The target was a bacterial EthD domain-containing protein.

Target sequence: MIKVSVMYPNSKDVQFDTDYYQNKHLPMVTKLIGNALKGLELDLGIASRVPGESAPYVAIAHLLFDDVASFQEAFGPHAATFAADVKNYSNVQAELQISKLVIFKTKD

Starting minibinder sequence: SEGVIRVIEQLLEKATDPQIRQMLREVRHLARTRPDFVPDALNVMFGLRRKMAGAAPARKEELKDVFFELYLAIFDHIQRSQ

Structure prediction before any mutation:
């Protein structure tokens, strides 16, 4: 299983419409990608490790796929649509990382 | 665009599989001749992956490596076009 992390850098000049991202953009992404999307997480930045400093990222979305091929085929045909929507919620471009999900554990 | 074409030329220096090389040349041609080449490029790429689904593991591994580099170049092109 792989995780695609979409990370929006924080700065003094960032403008990020969290409500649009959560309630418009991500639902559109989920609909267009369909069953290839195995999981979705949205994290909003709270803090950095350094007291008094803002979180390095204003928002982080994590999209789970079975493998890189599944991600490529599901996401690629819609990438231009997703890229065109960014201006509606963000004045910054996301950083993107593709990772292997090695450990996933939750505690009760 | 120029970025995608440059990556294809680098991949052609290393790629050995005839079908992978043909796919790279087709995508390069699209990138050179069509301003909106991305949909057709993805169709060519994914078409080859379906065709090679039963191929020997070494050939599929070469395809996986080529796809990763080419897909990243296409993504960069899409972002720069916005």
């Amino acid at each position: 299983m792989i995780k695609v992390s979409v990370m929006y850098p924080n700065s003094k000049d960032v403008q990020f419409d969290t409500d649009y991202y959560q309630n418009k953009h991500l639902p559109m992404v989920t609909k267009l990608i369909g069953n290839a999307l195995k999981g979705l997480e949205l994290d909003l930045g709270i803090a950095s490790r350094v007291p008094g400093e803002s979180a390095p990222y204003v928002a982080i979305a994590h999209l789970l796929f079975d493998d890189v091929a599944s991600f490529q085929e599901a996401f690629g045909p819609h990438a231009a649509t997703f890229a065109a929507d960014v201006k509606n919620y963000s004045n910054v471009q996301a950083e993107l990382q593709i990772s292997k999900l090695v450990i996933f554990k939750t505690k009760d | 665009s120029e970025g995608v074409i440059r990556v294809i030329e680098q991949l052609l220096e290393k790629a050995t599989d005839p079908q992978i090389r043909q796919m790279l040349r087709e995508v390069r041609h699209l990138a050179r001749t069509r301003p909106d080449f991305v949909p057709d490029a993805l169709n060519v790429m994914f078409g080859l992956r379906r065709k090679m689904a039963g191929a020997a593991p070494a050939r599929k591994e070469e395809l996986k490596d080529v796809f990763f580099e080419l897909y990243l170049a296409i993504f960069d092109h899409i972002q720069r076009s916005q």

Every structure and binding effect described here was computed, not measured.

## Mutant 1: F67→W

The binder substitution F67→W was predicted to impair binding. It put a larger aromatic ring on helix 4, but neither the start nor the mutant could be placed reliably on the target, so no contact explained the loss. The start remained the incumbent, the best design so far.

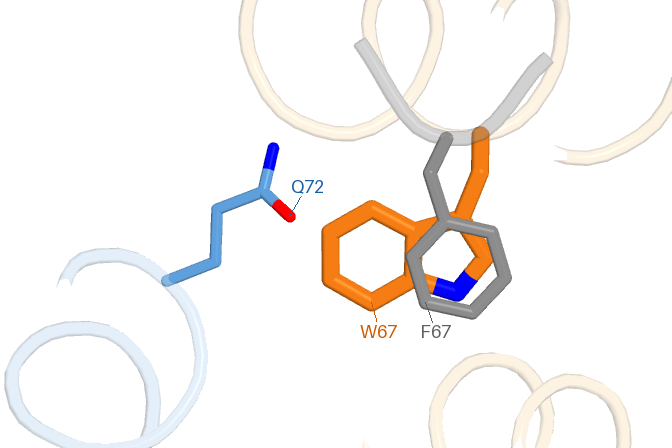
F67→W near target Q72, with the old side chain in gray, the new one in orange and the target in blue. These views use one predicted model apiece and draw its polar contacts as dashes; the text counts only contacts that most of the models share.

## Mutant 2: F67→N + Q82→I

F67→N + Q82→I ranked lower than the incumbent and was dropped. A ring on binder helix 4 became a small amide, and the polar residue ending the chain became hydrophobic. With the binding mode still uncertain, neither substitution could be singled out.

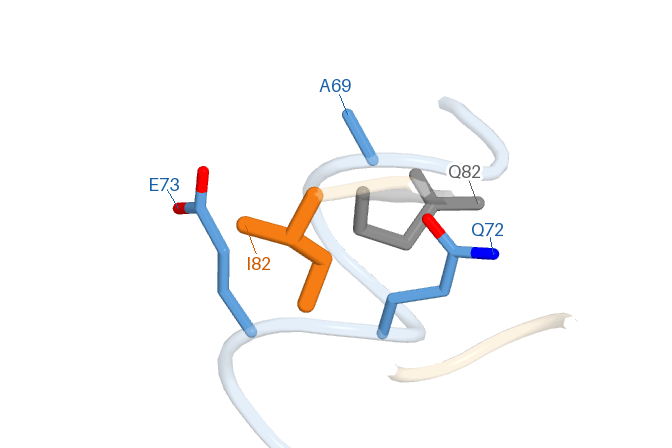
Q82→I with target A69, Q72 and E73, the old binder overlaid on the new pose.

## Mutant 3: L42→N + R49→W

The predicted effect of L42→N + R49→W was negative. Binder helix 3 traded a hydrophobic side chain for a polar one, and a positive charge for a bulky ring. No dependable complex emerged to show which mattered.

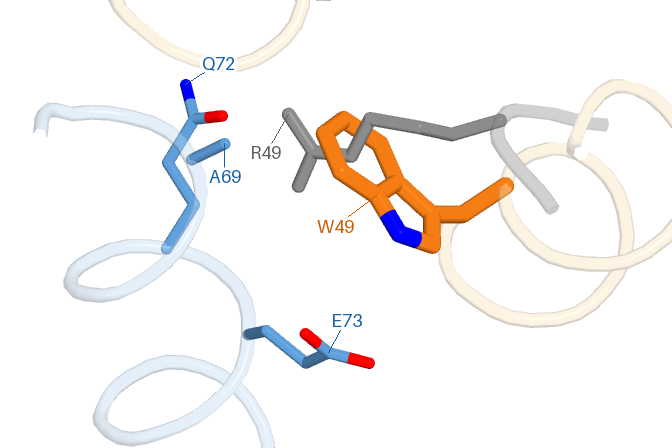
R49→W beside target A69, Q72 and E73.

## Mutant 4: L42→Q + F46→H

L42→Q + F46→H gave a poorer predicted binder than the start. Both substitutions made the same face of binder helix 3 more polar. That may have removed useful hydrophobic surface, although the docking was too uncertain to confirm it.

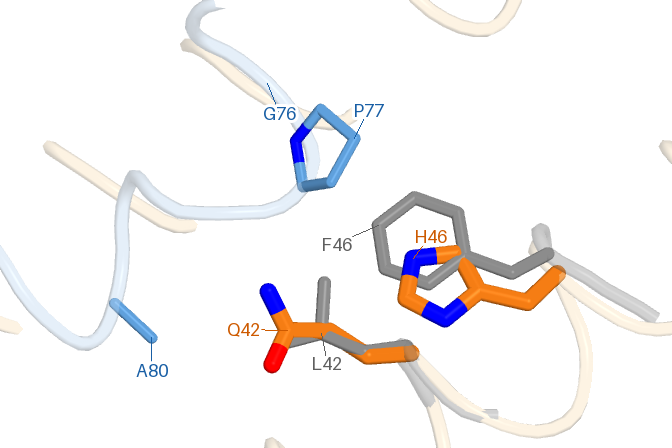
L42→Q + F46→H with target G76, P77 and A80, the old binder overlaid on the new pose.

## Mutant 5: R49→A + I78→V

R49→A + I78→V was predicted to be damaging. It removed a long, charged side chain from binder helix 3 and trimmed a hydrophobic one on helix 4. The binder again had no well-defined position, leaving the cause open.

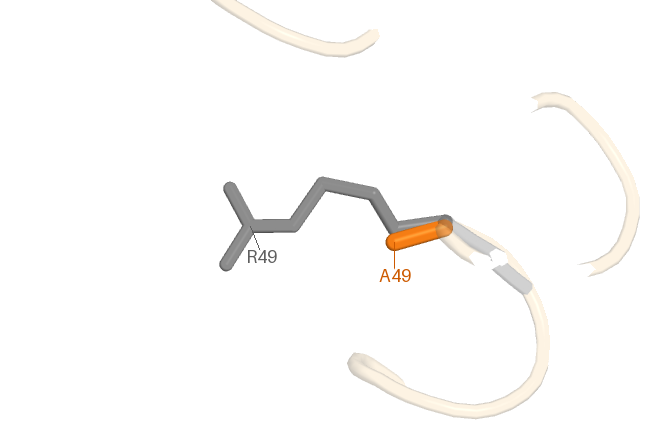
R49→A, with the old binder overlaid on the new pose and no target residue near enough to draw.

## Mutant 6: L42→R + Q79→M

With L42→R + Q79→M, the design ranked lower than the start. Binder helix 3 gained a charge in place of a leucine, while helix 4 exchanged an amide for a flexible, nonpolar side chain. There were no trustworthy contacts to interpret.

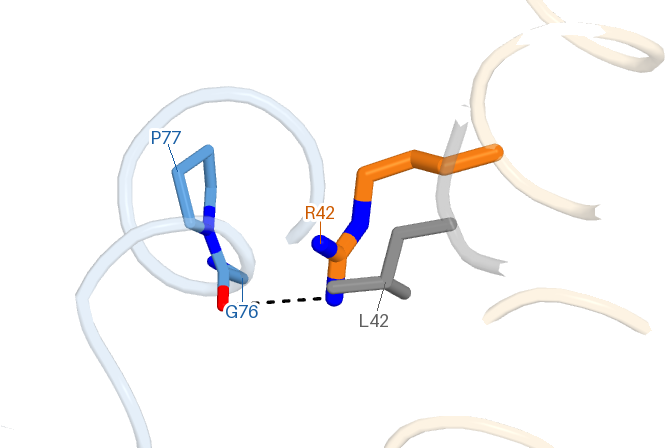
L42→R next to target G76 and P77.

## Mutant 7: I78→W + Q79→L

I78→W + Q79→L was predicted to impair binding. Extra hydrophobic bulk near the end of binder helix 4 did not settle the binder on the target, and the unchanged start was still the incumbent.

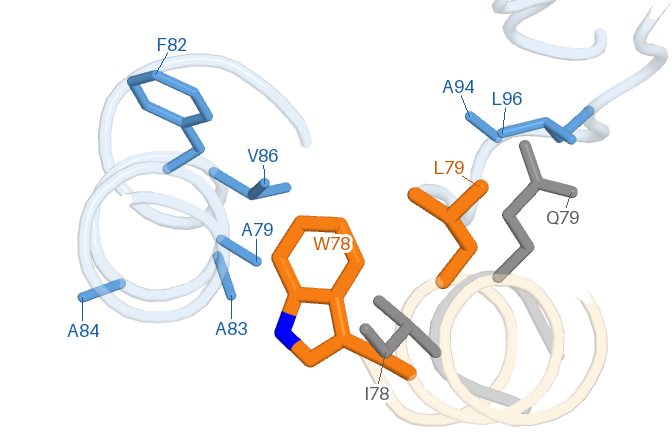
I78→W + Q79→L among target residues including A79, F82, A83 and L96, the old binder overlaid on the new pose.

## Mutant 8: Y71→F + F75→Y

Y71→F + F75→Y was predicted to improve binding greatly, and the mutant became the incumbent. The pair in effect moved a hydroxyl one turn along binder helix 4, and the complex could now be modelled with confidence. Binder F71 lay against target F71, Q72 and G76, while binder Y75 met target F75 and L96.

Glycine has no side chain, so target G76 plausibly left room for a ring to lie close to the helix, where a tyrosine hydroxyl might have been costly to bury. The substitutions came together, however, so neither could take the credit alone.

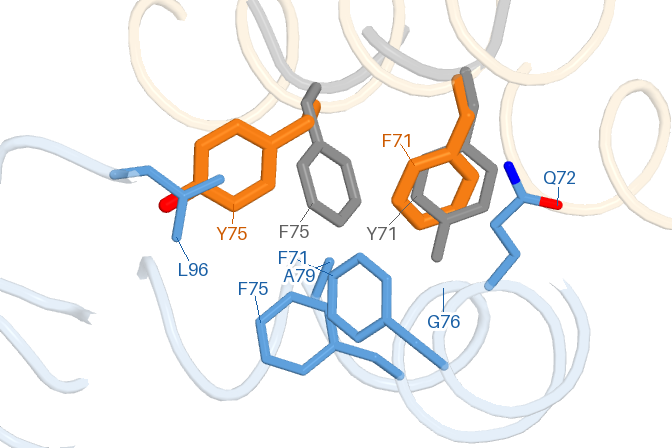
Y71→F + F75→Y facing target F71, Q72, F75, G76, A79 and L96.

## Mutant 9: F46→H + Y75→M

F46→H + Y75→M ranked far lower than the new incumbent. Binder H46 rested on target Q72 and E73, as the phenylalanine had. Binder M75 kept target F75 but exchanged L96 for A79. Elsewhere, binder Q79 reached target Q93, and binder R49 lost its hydrogen bond to the backbone of target A69. The lost contacts may have contributed, but the blame could not be divided between the substitutions.

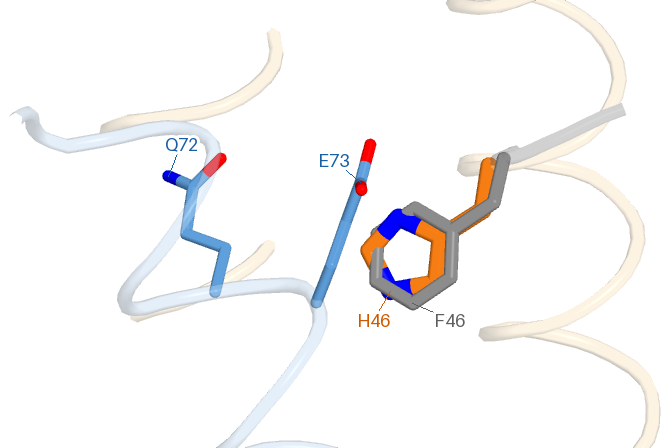
F46→H beside target Q72 and E73.

## Mutant 10: F46→I + F71→V

The predicted effect of F46→I + F71→V was strongly negative. In the incumbent, binder F46 covered target Q72 and E73, and binder F71 sat against target F71, Q72 and G76. The mutant had no reliable placement. Smaller, β-branched side chains probably could not fill in for the flat rings, and they also tend to suit helices less well.

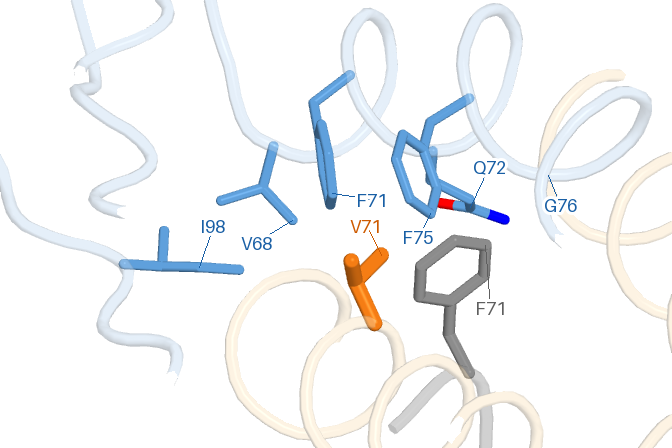
F71→V with target V68, F71, Q72, F75, G76 and I98.

## Mutant 11: F67→Y + F71→H

F67→Y + F71→H made a much poorer predicted binder, whose position on the target was uncertain. Binder F67 had only grazed target Q72, whereas binder F71 had been well seated. A polar imidazole at that largely nonpolar site was therefore the likelier cause, though it was not tested alone.

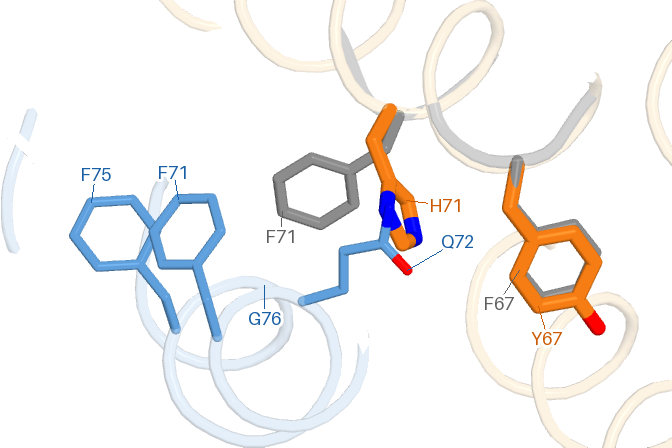
F67→Y + F71→H with target F71, Q72, F75 and G76, the mutant overlaid on the earlier design's pose.

## Mutant 12: R49→K

R49→K was predicted to be severely damaging. From binder helix 3, the arginine had leaned on target A69, hydrogen-bonded to that residue's backbone and to Q72, and formed a salt bridge with E73. Lysine kept the charge, yet the complex became ill defined. This suggested that the site depended on arginine's reach and its flat guanidinium group, which can donate hydrogen bonds in several directions.

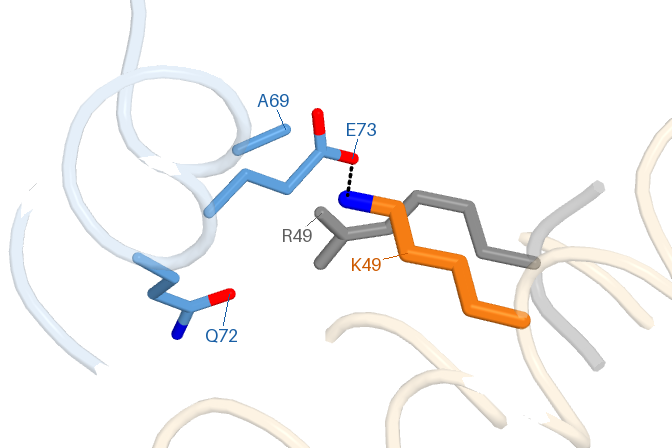
R49→K opposite target A69, Q72 and E73.

## Mutant 13: F46→H

On its own, F46→H ranked far lower than the incumbent. Binder F46 had lain across target Q72 and E73, and with histidine no convincing arrangement was found. Both target residues have nonpolar stems beneath their polar tips, which the larger, more hydrophobic ring may have covered better. This substitution could thus have accounted for the loss in mutant 9.

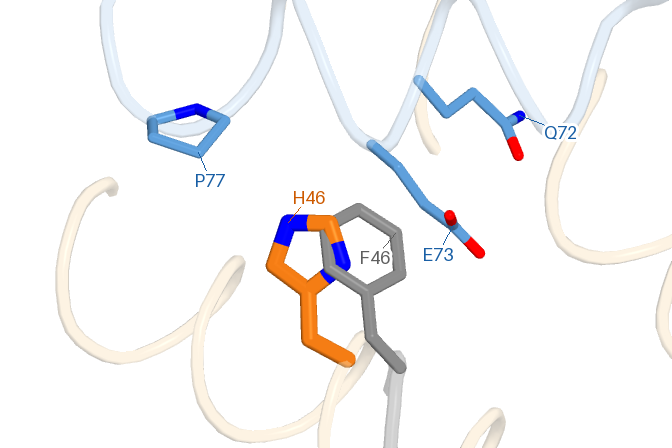
F46→H with target Q72, E73 and P77.

## Mutant 14: K64→E

K64→E was predicted to be advantageous and was carried forward. The lysine, on binder helix 4, had made no consistent contact with the target, and the glutamate only brushed target A69 and Q72. Binder R49 also lost its hydrogen bond to the target A69 backbone. These contacts did not explain the gain, though reversing the charge may have improved the local electrostatics.

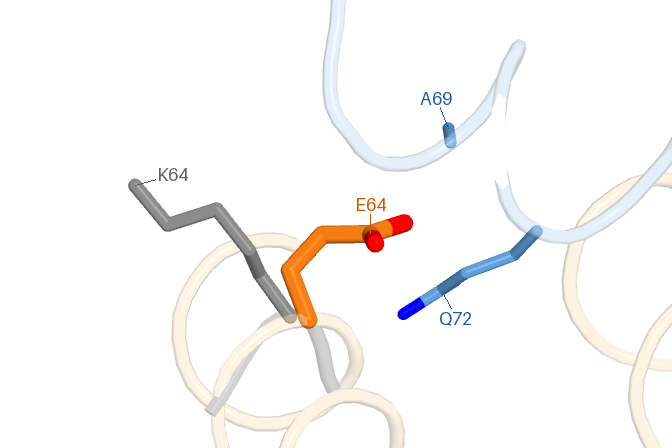
K64→E near target A69 and Q72.

## Mutant 15: F67→L + Y75→L

F67→L + Y75→L produced a better predicted binder, which replaced mutant 14 as the incumbent. Binder L67 stayed at the fringe of target Q72, like the phenylalanine before it. Binder L75 held on to target F75 but gave up L96, and binder Q79 came to rest on target Q93.

Binder position 75 evidently needed neither a ring nor a hydroxyl in this setting. Leucine's good fit to helices may have helped, but the two substitutions were not separated. The Q93 contact had also appeared in mutant 9, so it was no guarantee of improvement.

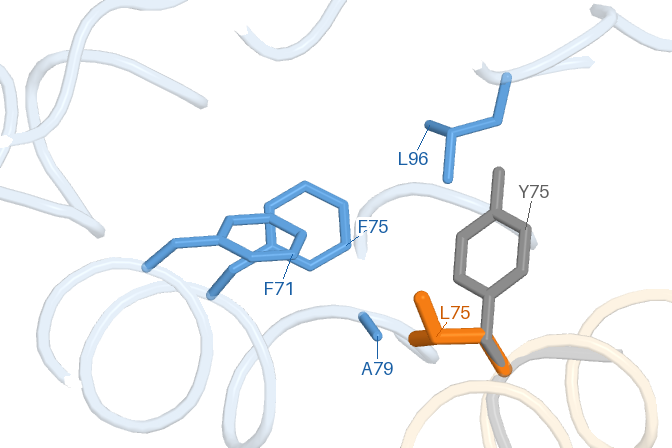
Y75→L with target F71, F75, A79 and L96.

## Mutant 16: F68→I

F68→I was predicted to be tolerated, ranking about level with the incumbent, which was retained. On binder helix 4, F68 had spanned target V68 and I98, while isoleucine reached only V68. Binder L42 also lost touch with target P77. Neither lost contact appeared essential here.

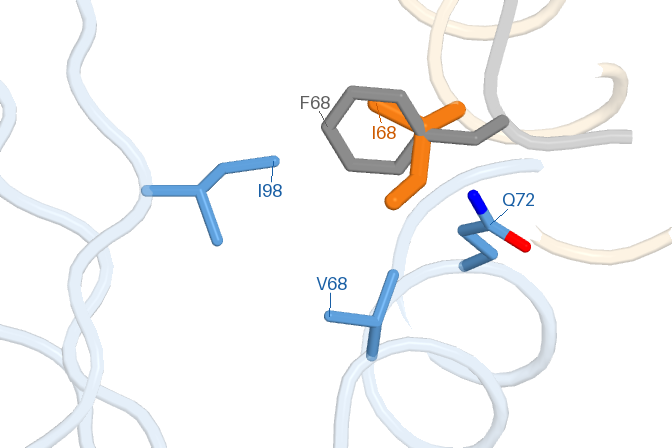
F68→I beside target V68, Q72 and I98.

## Mutant 17: F46→H

Made in the mutant 15 background, F46→H was predicted to impair binding and was not kept. Histidine occupied the phenylalanine's place against target Q72 and E73, so the loss presumably reflected poorer packing with the same partners. The penalty was milder than in mutant 13, perhaps because the rest of the interface now compensated better.

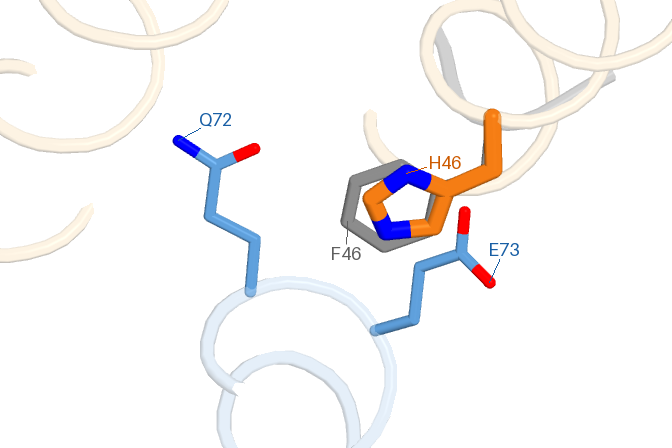
F46→H against target Q72 and E73.

## Mutant 18: F68→L + I74→M

The predicted effect of F68→L + I74→M was roughly neutral, and the incumbent stayed. Binder L68 made only glancing contact with target V68, Q72 and I98, where the ring had sat against V68 and I98. Binder position 74 did not steadily engage the target as either isoleucine or methionine. Close packing at position 68 again seemed dispensable.

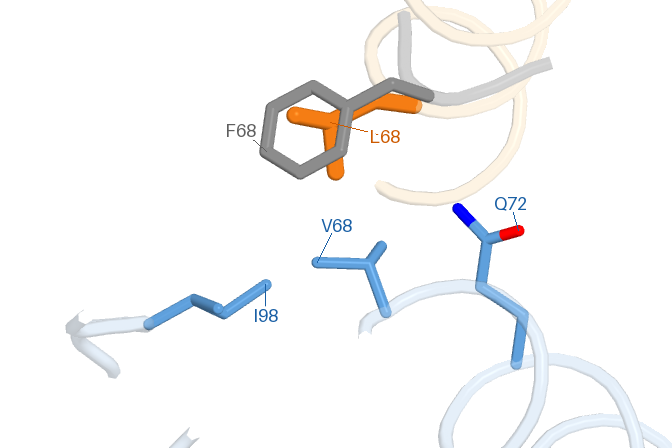
F68→L near target V68, Q72 and I98.

## The final design

Mutant 15 was the best overall, a far better predicted binder than the start, with a confidently modelled interface. It differed from the start by K64→E + F67→L + Y71→F + F75→L, all on helix 4.

Final sequence: SEGVIRVIEQLLEKATDPQIRQMLREVRHLARTRPDFVPDALNVMFGLRRKMAGAAPARKEELEDVLFELFLAILDHIQRSQ

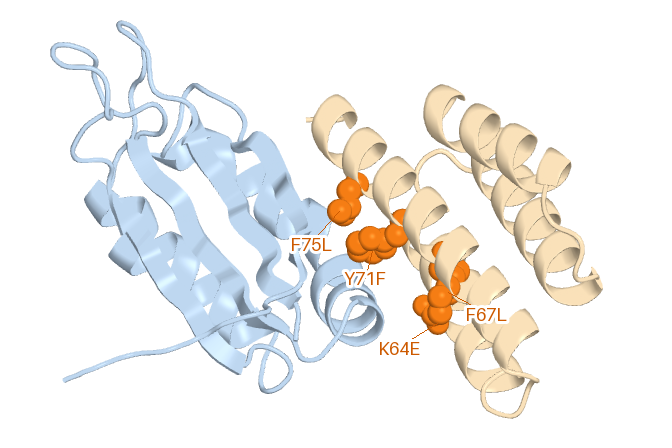
The final complex, with the target in pale blue, the binder in pale orange and the side chains that differ from the start as orange spheres.

## What the target wanted

The predictions favored a binder that laid helices 3 and 4 along the target's helical stretch from V68 to A84. The clearest preferences, each tested by a single substitution, were on helix 3: phenylalanine at 46 over target Q72 and E73, and arginine at 49 engaging target A69, Q72 and E73. Beside them, binder R50 formed a salt bridge with target E73, and binder L42 covered target G76 and P77, though neither was tested alone.

On helix 4, the favored designs had phenylalanine at 71 against target F71, Q72 and G76, and the best had leucine at 75 against target F75. Both preferences rested on paired substitutions. Glutamate ranked above lysine at binder position 64, leucine served at 67, and 68 accepted phenylalanine, isoleucine or leucine. Further along, binder I78 met target A79 and A80, binder Q79 met target Q93, and binder Q82 met target A83 and A84.

The predictions argued most directly against histidine at binder position 46 and lysine at 49, and more tentatively against tyrosine, histidine or valine at 71. At these positions, keeping a ring or a charge was not enough to preserve predicted binding.